# Mutational analysis of a nanobody designed against riboflavin synthase

Riboflavin synthase catalyses the last step of riboflavin biosynthesis. The site addressed here consisted mainly of β-strands, with adjoining loops and a helical segment, and mixed charged side chains with exposed hydrophobic ones.

Target sequence: MFTGIVEAIGRVVDIRPRLKEKGLRMMVEAPFYFKEDVGSGQSIAVNGTCLTVTEWKDHCFLTDISPETLDKTYFDQLSKGAGVNLERAMKFSDRVNGHWVTGHVDGIGKILKIESQGEFSKFIFEFKKEWMKYIVKKGSIAIDGISLTVNECMENQVEVMIIPETLQKTTLGQKKVGESVQVELDIIGKYVEKYIRP

Starting nanobody sequence: EVQLVESGGGLVQAGGSLRLSCAASGFTISDFRVDWYRQAPGKQRVVVASILLAGYPSYSNSVKGRFTISRDNAKNTVYLQMNSLKPEDTAVYYCAAIQPGLYPDERLEYWGQGTQVTVSS

Residues are numbered sequentially along each chain, not by an antibody scheme. All structures and binding effects were computed, and experiments might show otherwise.

Initially, the binder's CDR2 and nearby framework lay against target Glu7 to Arg11 and Glu29 to Tyr33. In CDR1, Arg33 formed a salt bridge with target Glu29, while CDR3 covered target Val13, Met27, Cys60 and Leu62 and paired with the charges of Arg16 and Asp58. Each design was made from the best so far, termed the working design, and compared with it.

## 1. Leu52→Lys/Tyr103→Phe

Leu52→Lys/Tyr103→Phe in the binder was expected to lower affinity sharply, and no reliable binding mode emerged. Leu52 in CDR2 had rested on target Glu29, Ala30 and Pro31, and Tyr103 in CDR3 on target Arg16. Burying a lysine may have been costly even beside a glutamate, but the two mutations were not separated.

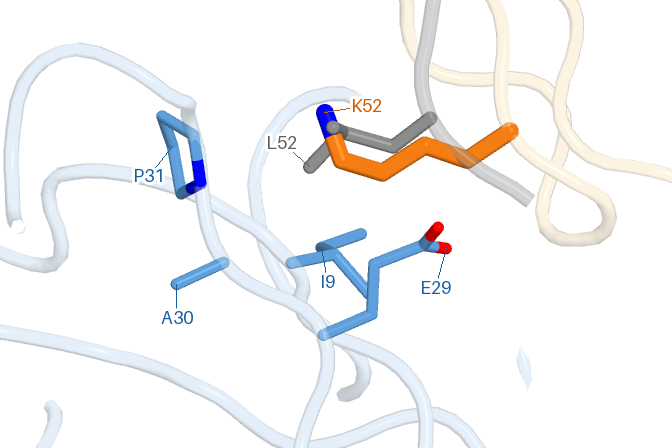
Leu52→Lys, with the old side chain in gray, the new in orange, and target Ile9, Glu29, Ala30 and Pro31 in blue. The close-ups each come from a single predicted structure, whose polar contacts are dashed; the discussion ignores those that don't recur across predictions.

## 2. Tyr59→Phe/Glu106→Lys

Tyr59→Phe/Glu106→Lys yielded a much looser predicted binder, which could not be placed with confidence. Tyr59 in CDR2 had only grazed target Phe32 and Tyr33. Glu106 in CDR3 had formed a salt bridge with target Arg16 while lying near Asp14. Lysine might suit the aspartate, but would plausibly repel the arginine.

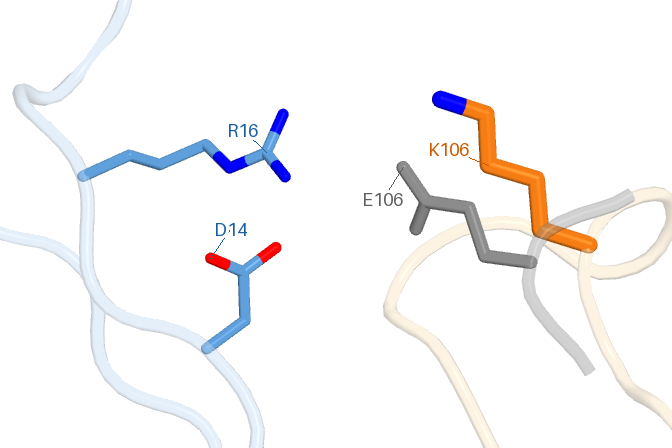
Glu106→Lys beside target Asp14 and Arg16.

## 3. Tyr103→Arg

With Tyr103→Arg in place, the binder was predicted to fall far short of the working design. Its position on the target became uncertain. Since the tyrosine had lain against target Arg16, repulsion between two arginines was a reasonable inference.

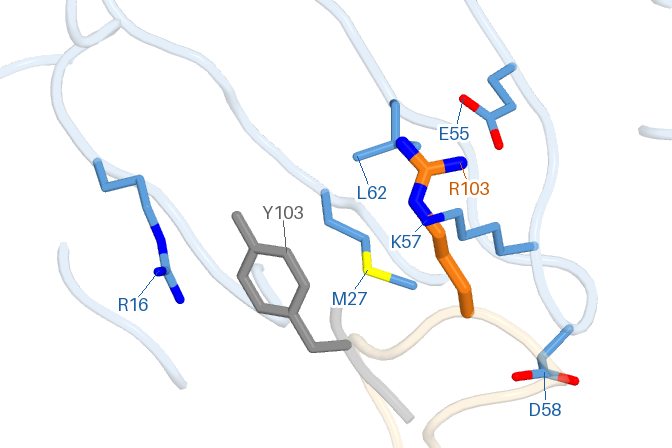
Tyr103→Arg overlaid on the earlier pose, near target Arg16, Lys57 and Asp58.

## 4. Ile29→Val/Tyr103→Glu

When Ile29→Val/Tyr103→Glu was modelled, the stability of the complex was essentially unaffected, and the pair was not kept. Binder position 29, in CDR1, made no persistent target contact before or after. Neither did Glu103, suggesting that the tyrosine's contact with target Arg16 was dispensable, at least with an acidic replacement.

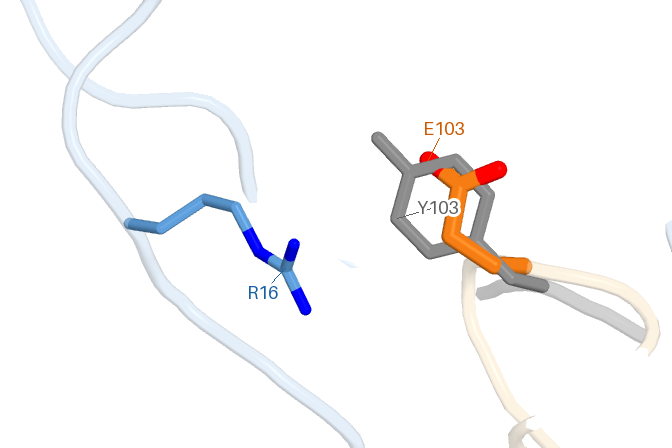
Tyr103→Glu beside target Arg16.

## 5. Leu53→His/Gly101→Phe

The predicted outcome for Leu53→His/Gly101→Phe was a large loss, with no well-defined complex. Leu53 in CDR2 had engaged target Arg11 and Glu29 through both packing and backbone hydrogen bonds. Gly101 in CDR3 had just brushed target Val13 and Met27. A phenyl ring there may have crowded the loop, although the histidine could also have been responsible.

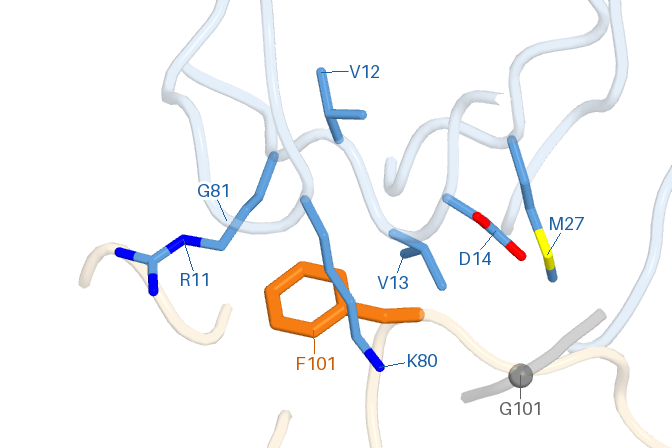
Gly101→Phe overlaid on the earlier pose, near target Val13, Asp14 and Met27.

## 6. Ser50→Gly/Tyr103→Ala

The computed binding outlook for Ser50→Gly/Tyr103→Ala was strongly negative, and no dependable pose was found. Ser50 in CDR2 had touched target Phe32, and Tyr103 target Arg16. Trimming both side chains presumably removed support from separate parts of the interface.

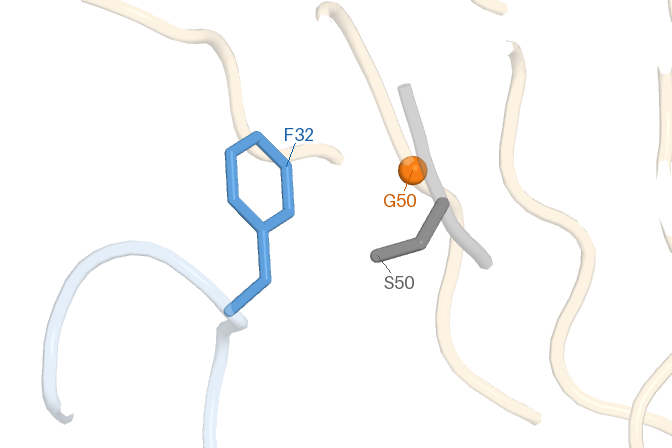
Ser50→Gly beside target Phe32.

## 7. Pro100→Ala/Gly101→Ile

Pro100→Ala/Gly101→Ile was expected to reduce affinity greatly, leaving the binding mode unresolved. Binder Pro100 had sat against target Val13 and Cys60. Proline restricts the backbone, whereas glycine permits turns that isoleucine disfavours, so replacing both may have reshaped CDR3.

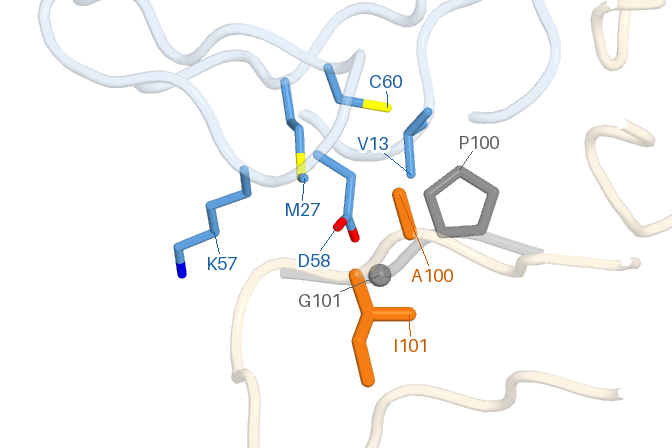
Pro100→Ala/Gly101→Ile near target Val13, Met27 and Cys60.

## 8. Tyr103→Gly

Tyr103→Gly yielded a far looser binder in the prediction, without a credible pose. Losing the contact with target Arg16 seemed insufficient to explain this, since Glu103 had lost it harmlessly. Glycine may instead have made the loop too flexible.

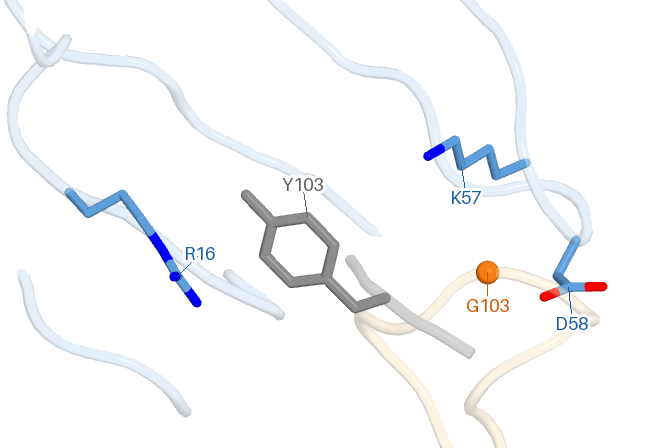
Tyr103→Gly overlaid on the earlier pose, near target Arg16, Lys57 and Asp58.

## 9. Pro100→Leu/Leu102→Lys

With Pro100→Leu/Leu102→Lys in place, the modelled binder badly underperformed the working design and had no settled placement. Leu102 had nestled among target Arg16, Met27 and Leu62, with a backbone hydrogen bond to Lys57. Lysine probably suited this hydrophobic, positively bordered patch poorly, though losing the proline may also have mattered.

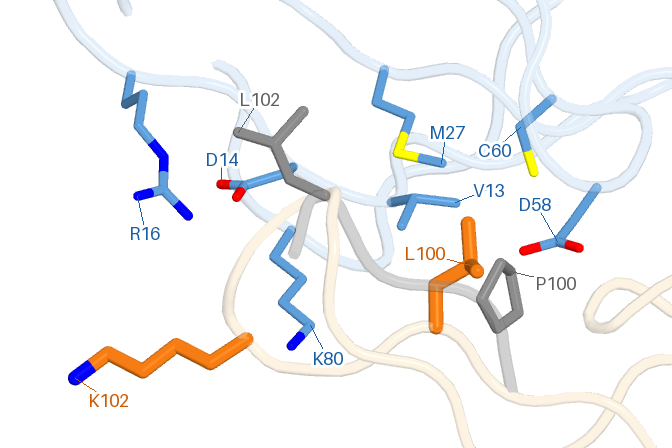
Pro100→Leu/Leu102→Lys overlaid on the earlier pose, near target Val13, Arg16, Met27 and Cys60.

## 10. Ile98→Val

When Ile98→Val was modelled, the complex was about as stable as before. Neither residue at this CDR3 position held a lasting target contact, and binder Arg107 ceased packing against target Asp58 at no evident cost. The starting sequence remained the working design.

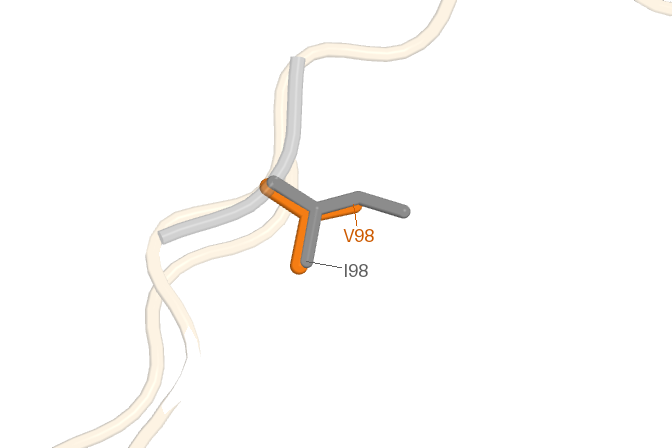
Ile98→Val, with no target residue near enough to be drawn.

## 11. Ala54→Ser

The predicted outcome for Ala54→Ser was a gain, and the mutation was carried forward. Alanine in CDR2 had packed against target Ile9; serine preserved that contact and added a hydrogen bond to the Ile9 backbone. The benefit probably came from satisfying a polar group on the strand with little added bulk.

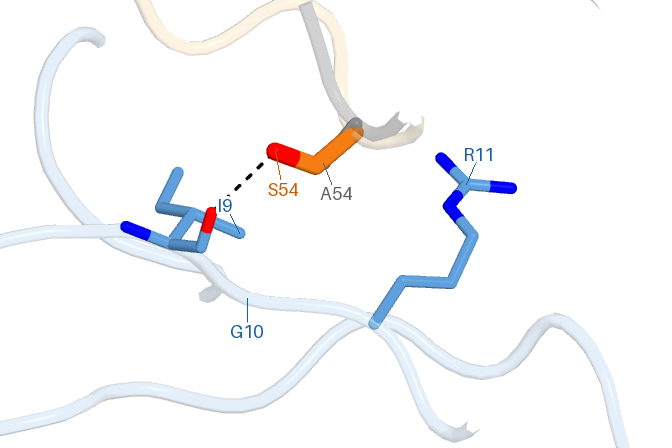
Ala54→Ser beside target Ile9, Gly10 and Arg11.

## 12. Arg33→Thr/Tyr103→Gln

The computed outlook for Arg33→Thr/Tyr103→Gln was neutral, and neither mutation was retained. Binder Thr33 replaced the salt bridge to target Glu29 with a hydrogen bond, while binder Asp35 gained a hydrogen bond and packing with target His59, perhaps in compensation. Tyr103 had by now only skimmed target Arg16, and glutamine made no consistent contact.

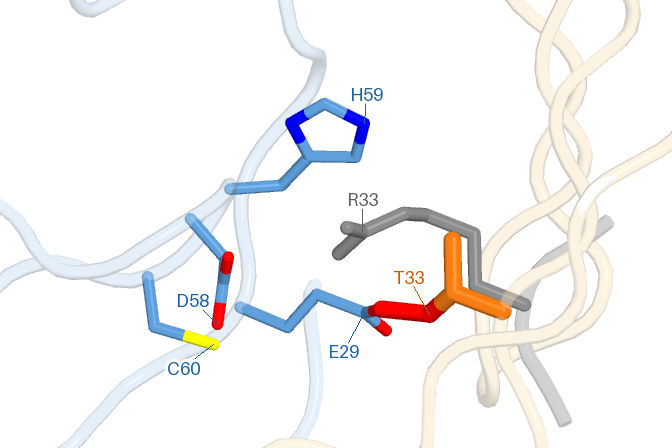
Arg33→Thr near target Glu29, Asp58, His59 and Cys60.

## 13. Ile29→Val/Arg33→Gln

Ile29→Val/Arg33→Gln was expected to raise affinity, and both mutations entered the working design. In place of the salt bridge, Gln33 hydrogen-bonded to target Glu29 and the backbone of Asp58. Contacts shifted elsewhere: binder Leu52 exchanged target Ala30 and Pro31 for His59, Ser54 gained a backbone hydrogen bond to target Glu29, and Tyr56 met target Phe32 as Val47 left it. Val29 remained out of steady contact, making glutamine the likelier contributor, although it was not introduced alone.

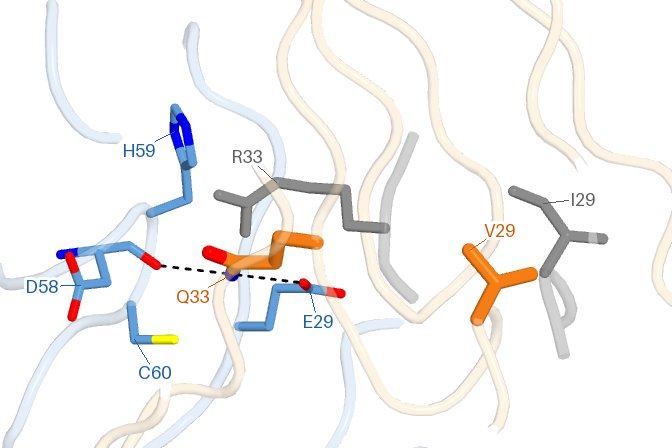
Ile29→Val/Arg33→Gln, with target Glu29, Asp58, His59 and Cys60.

## 14. Leu52→Tyr/Leu102→Phe

Leu52→Tyr/Leu102→Phe yielded a looser predicted binder. Tyr52 kept the leucine's partners, target Glu29 and His59. Phe102 retained target Asp14, Arg25 and Leu62 and added Arg16, Met26, Met27 and a backbone hydrogen bond to Lys57. However, binder Gln33 lost its hydrogen bonds, suggesting that the larger rings were accommodated at the expense of polar contacts.

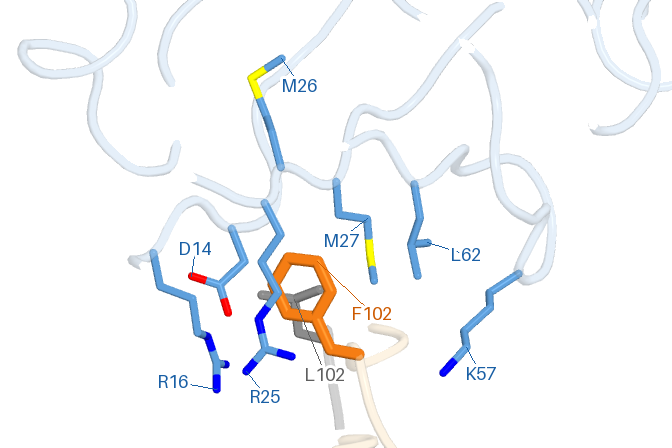
Leu102→Phe among target Asp14, Arg16, Arg25, Met27 and Leu62.

## 15. Gln33→Tyr/Tyr56→Phe

With Gln33→Tyr/Tyr56→Phe in place, predicted binding fell far below that of the working design. The new tyrosine lay against target Asp58 and His59 but reproduced none of the glutamine's hydrogen bonds. In CDR2, Phe56 gave up the contacts that Tyr56 had made with target Pro31, Phe32 and Tyr33. Either loss could have contributed.

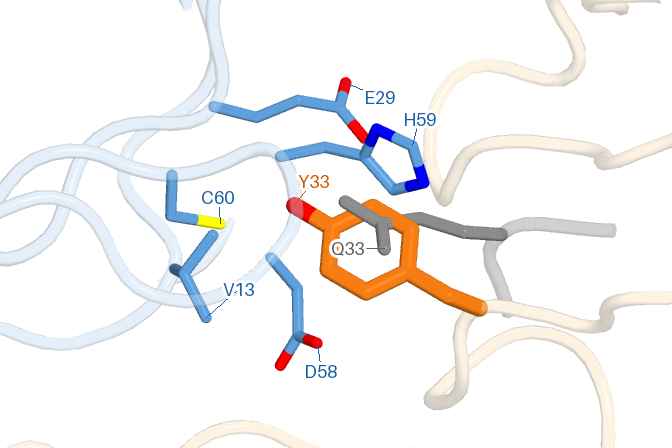
Gln33→Tyr near target Glu29, Asp58 and His59.

## 16. Ser54→Met/Pro100→Thr

When Ser54→Met/Pro100→Thr was modelled, the complex was strongly destabilized. Met54 kept the backbone hydrogen bond to target Glu29 and spread over Ile9, Gly10 and Arg11. Thr100 stayed on target Met27, left Cys60, reached Lys57 and hydrogen-bonded to Asp58. Binder Asp31 even gained a salt bridge with target Arg11, but Gln33 again lost its hydrogen bonds. The contacts alone did not explain so large a decline.

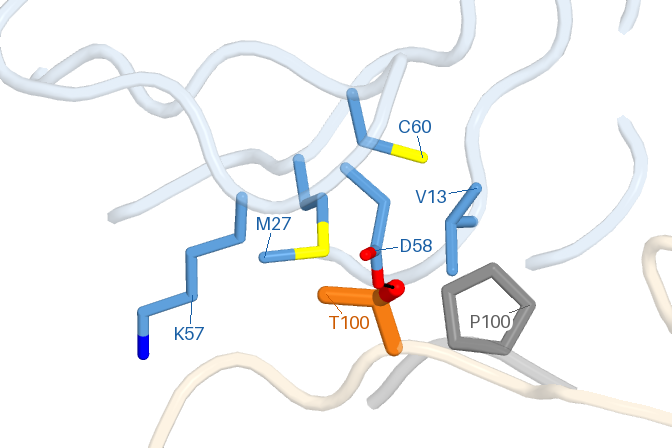
Pro100→Thr near target Met27, Lys57, Asp58 and Cys60.

## 17. Gln33→Ala

The predicted outcome for Gln33→Ala was a loss. Alanine scarcely reached target Glu29 and His59 and could not replace the hydrogen bonds to Glu29 and Asp58. A hydrogen bond gained between binder Asp35 and target His59 apparently did not compensate. This single mutation supported a contribution from the glutamine side chain itself.

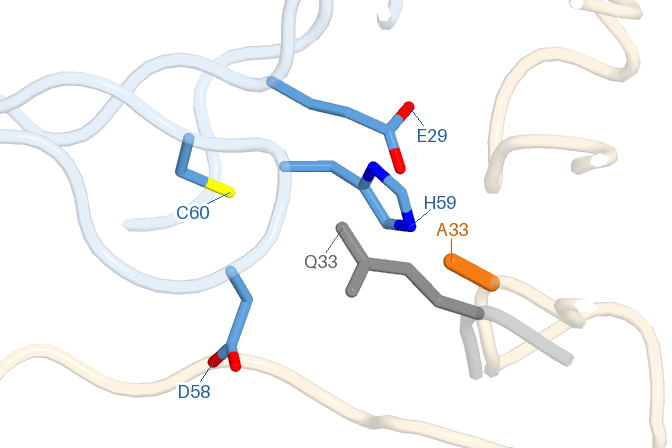
Gln33→Ala near target Glu29, Asp58, His59 and Cys60.

## 18. Tyr56→Trp/Ser58→Thr

The computed outlook for Tyr56→Trp/Ser58→Thr was positive, and the pair was kept. Whereas Tyr56 had covered target Pro31, Phe32 and Tyr33, Trp56 lay on Glu7, Ala8, Ile9 and Lys169. Binder Thr58 took over the vacated patch, where serine had touched only Phe32. Together they broadened the CDR2 footprint, a plausible source of the gain. Binder Gln33 lost its bond to the target Asp58 backbone, while binder Asp35 bonded to target His59 and Val47 returned to target Phe32.

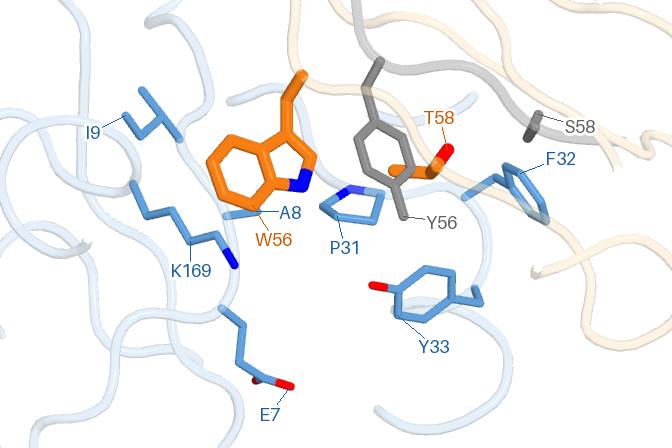
Tyr56→Trp/Ser58→Thr with target Glu7 to Ile9, Pro31 to Tyr33, and Lys169.

## The resulting design and the preferences of the site

Design 18 was the best overall. It carried Ile29→Val/Arg33→Gln/Ala54→Ser/Tyr56→Trp/Ser58→Thr and was predicted to bind far better than the starting nanobody, through a confidently modelled interface.

Final sequence: EVQLVESGGGLVQAGGSLRLSCAASGFTVSDFQVDWYRQAPGKQRVVVASILLSGWPTYSNSVKGRFTISRDNAKNTVYLQMNSLKPEDTAVYYCAAIQPGLYPDERLEYWGQGTQVTVSS

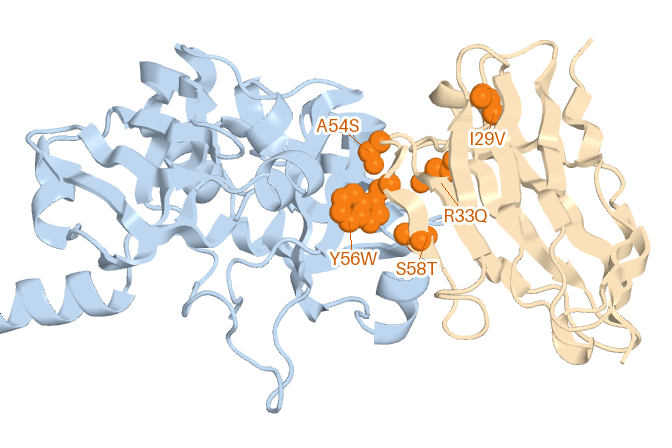
The final complex, with the target in pale blue, the binder in pale orange and the mutated side chains as orange spheres.

The predictions favoured a CDR2 fitted closely to the target's strand and aromatic patch: a small hydrogen-bonding serine at 54 against target Ile9, and Trp56 together with Thr58 covering target Glu7 to Ile9 and Pro31 to Tyr33. Binder Leu52 and Leu53 packed around target Glu29, and Val47, Ser50 and Ser60 around target Phe32. At binder position 33, glutamine hydrogen-bonding to target Glu29 featured in the best designs, and a salt bridge appeared unnecessary.

In CDR3, the predictions favoured retaining Pro100, Gly101 and Leu102 over the hydrophobic patch, with Glu106 and Arg107 paired to target Arg16 and Asp58, although the evidence came from double mutations and Arg107 was never varied. The clearest substitutions to avoid were arginine or glycine at binder position 103 and alanine at 33. Designs with bulkier residues at 52, 54, 101 or 102 also fared worse, sometimes despite new contacts, so added packing appeared useful only where the hydrogen bond from binder Gln33 to target Glu29 survived.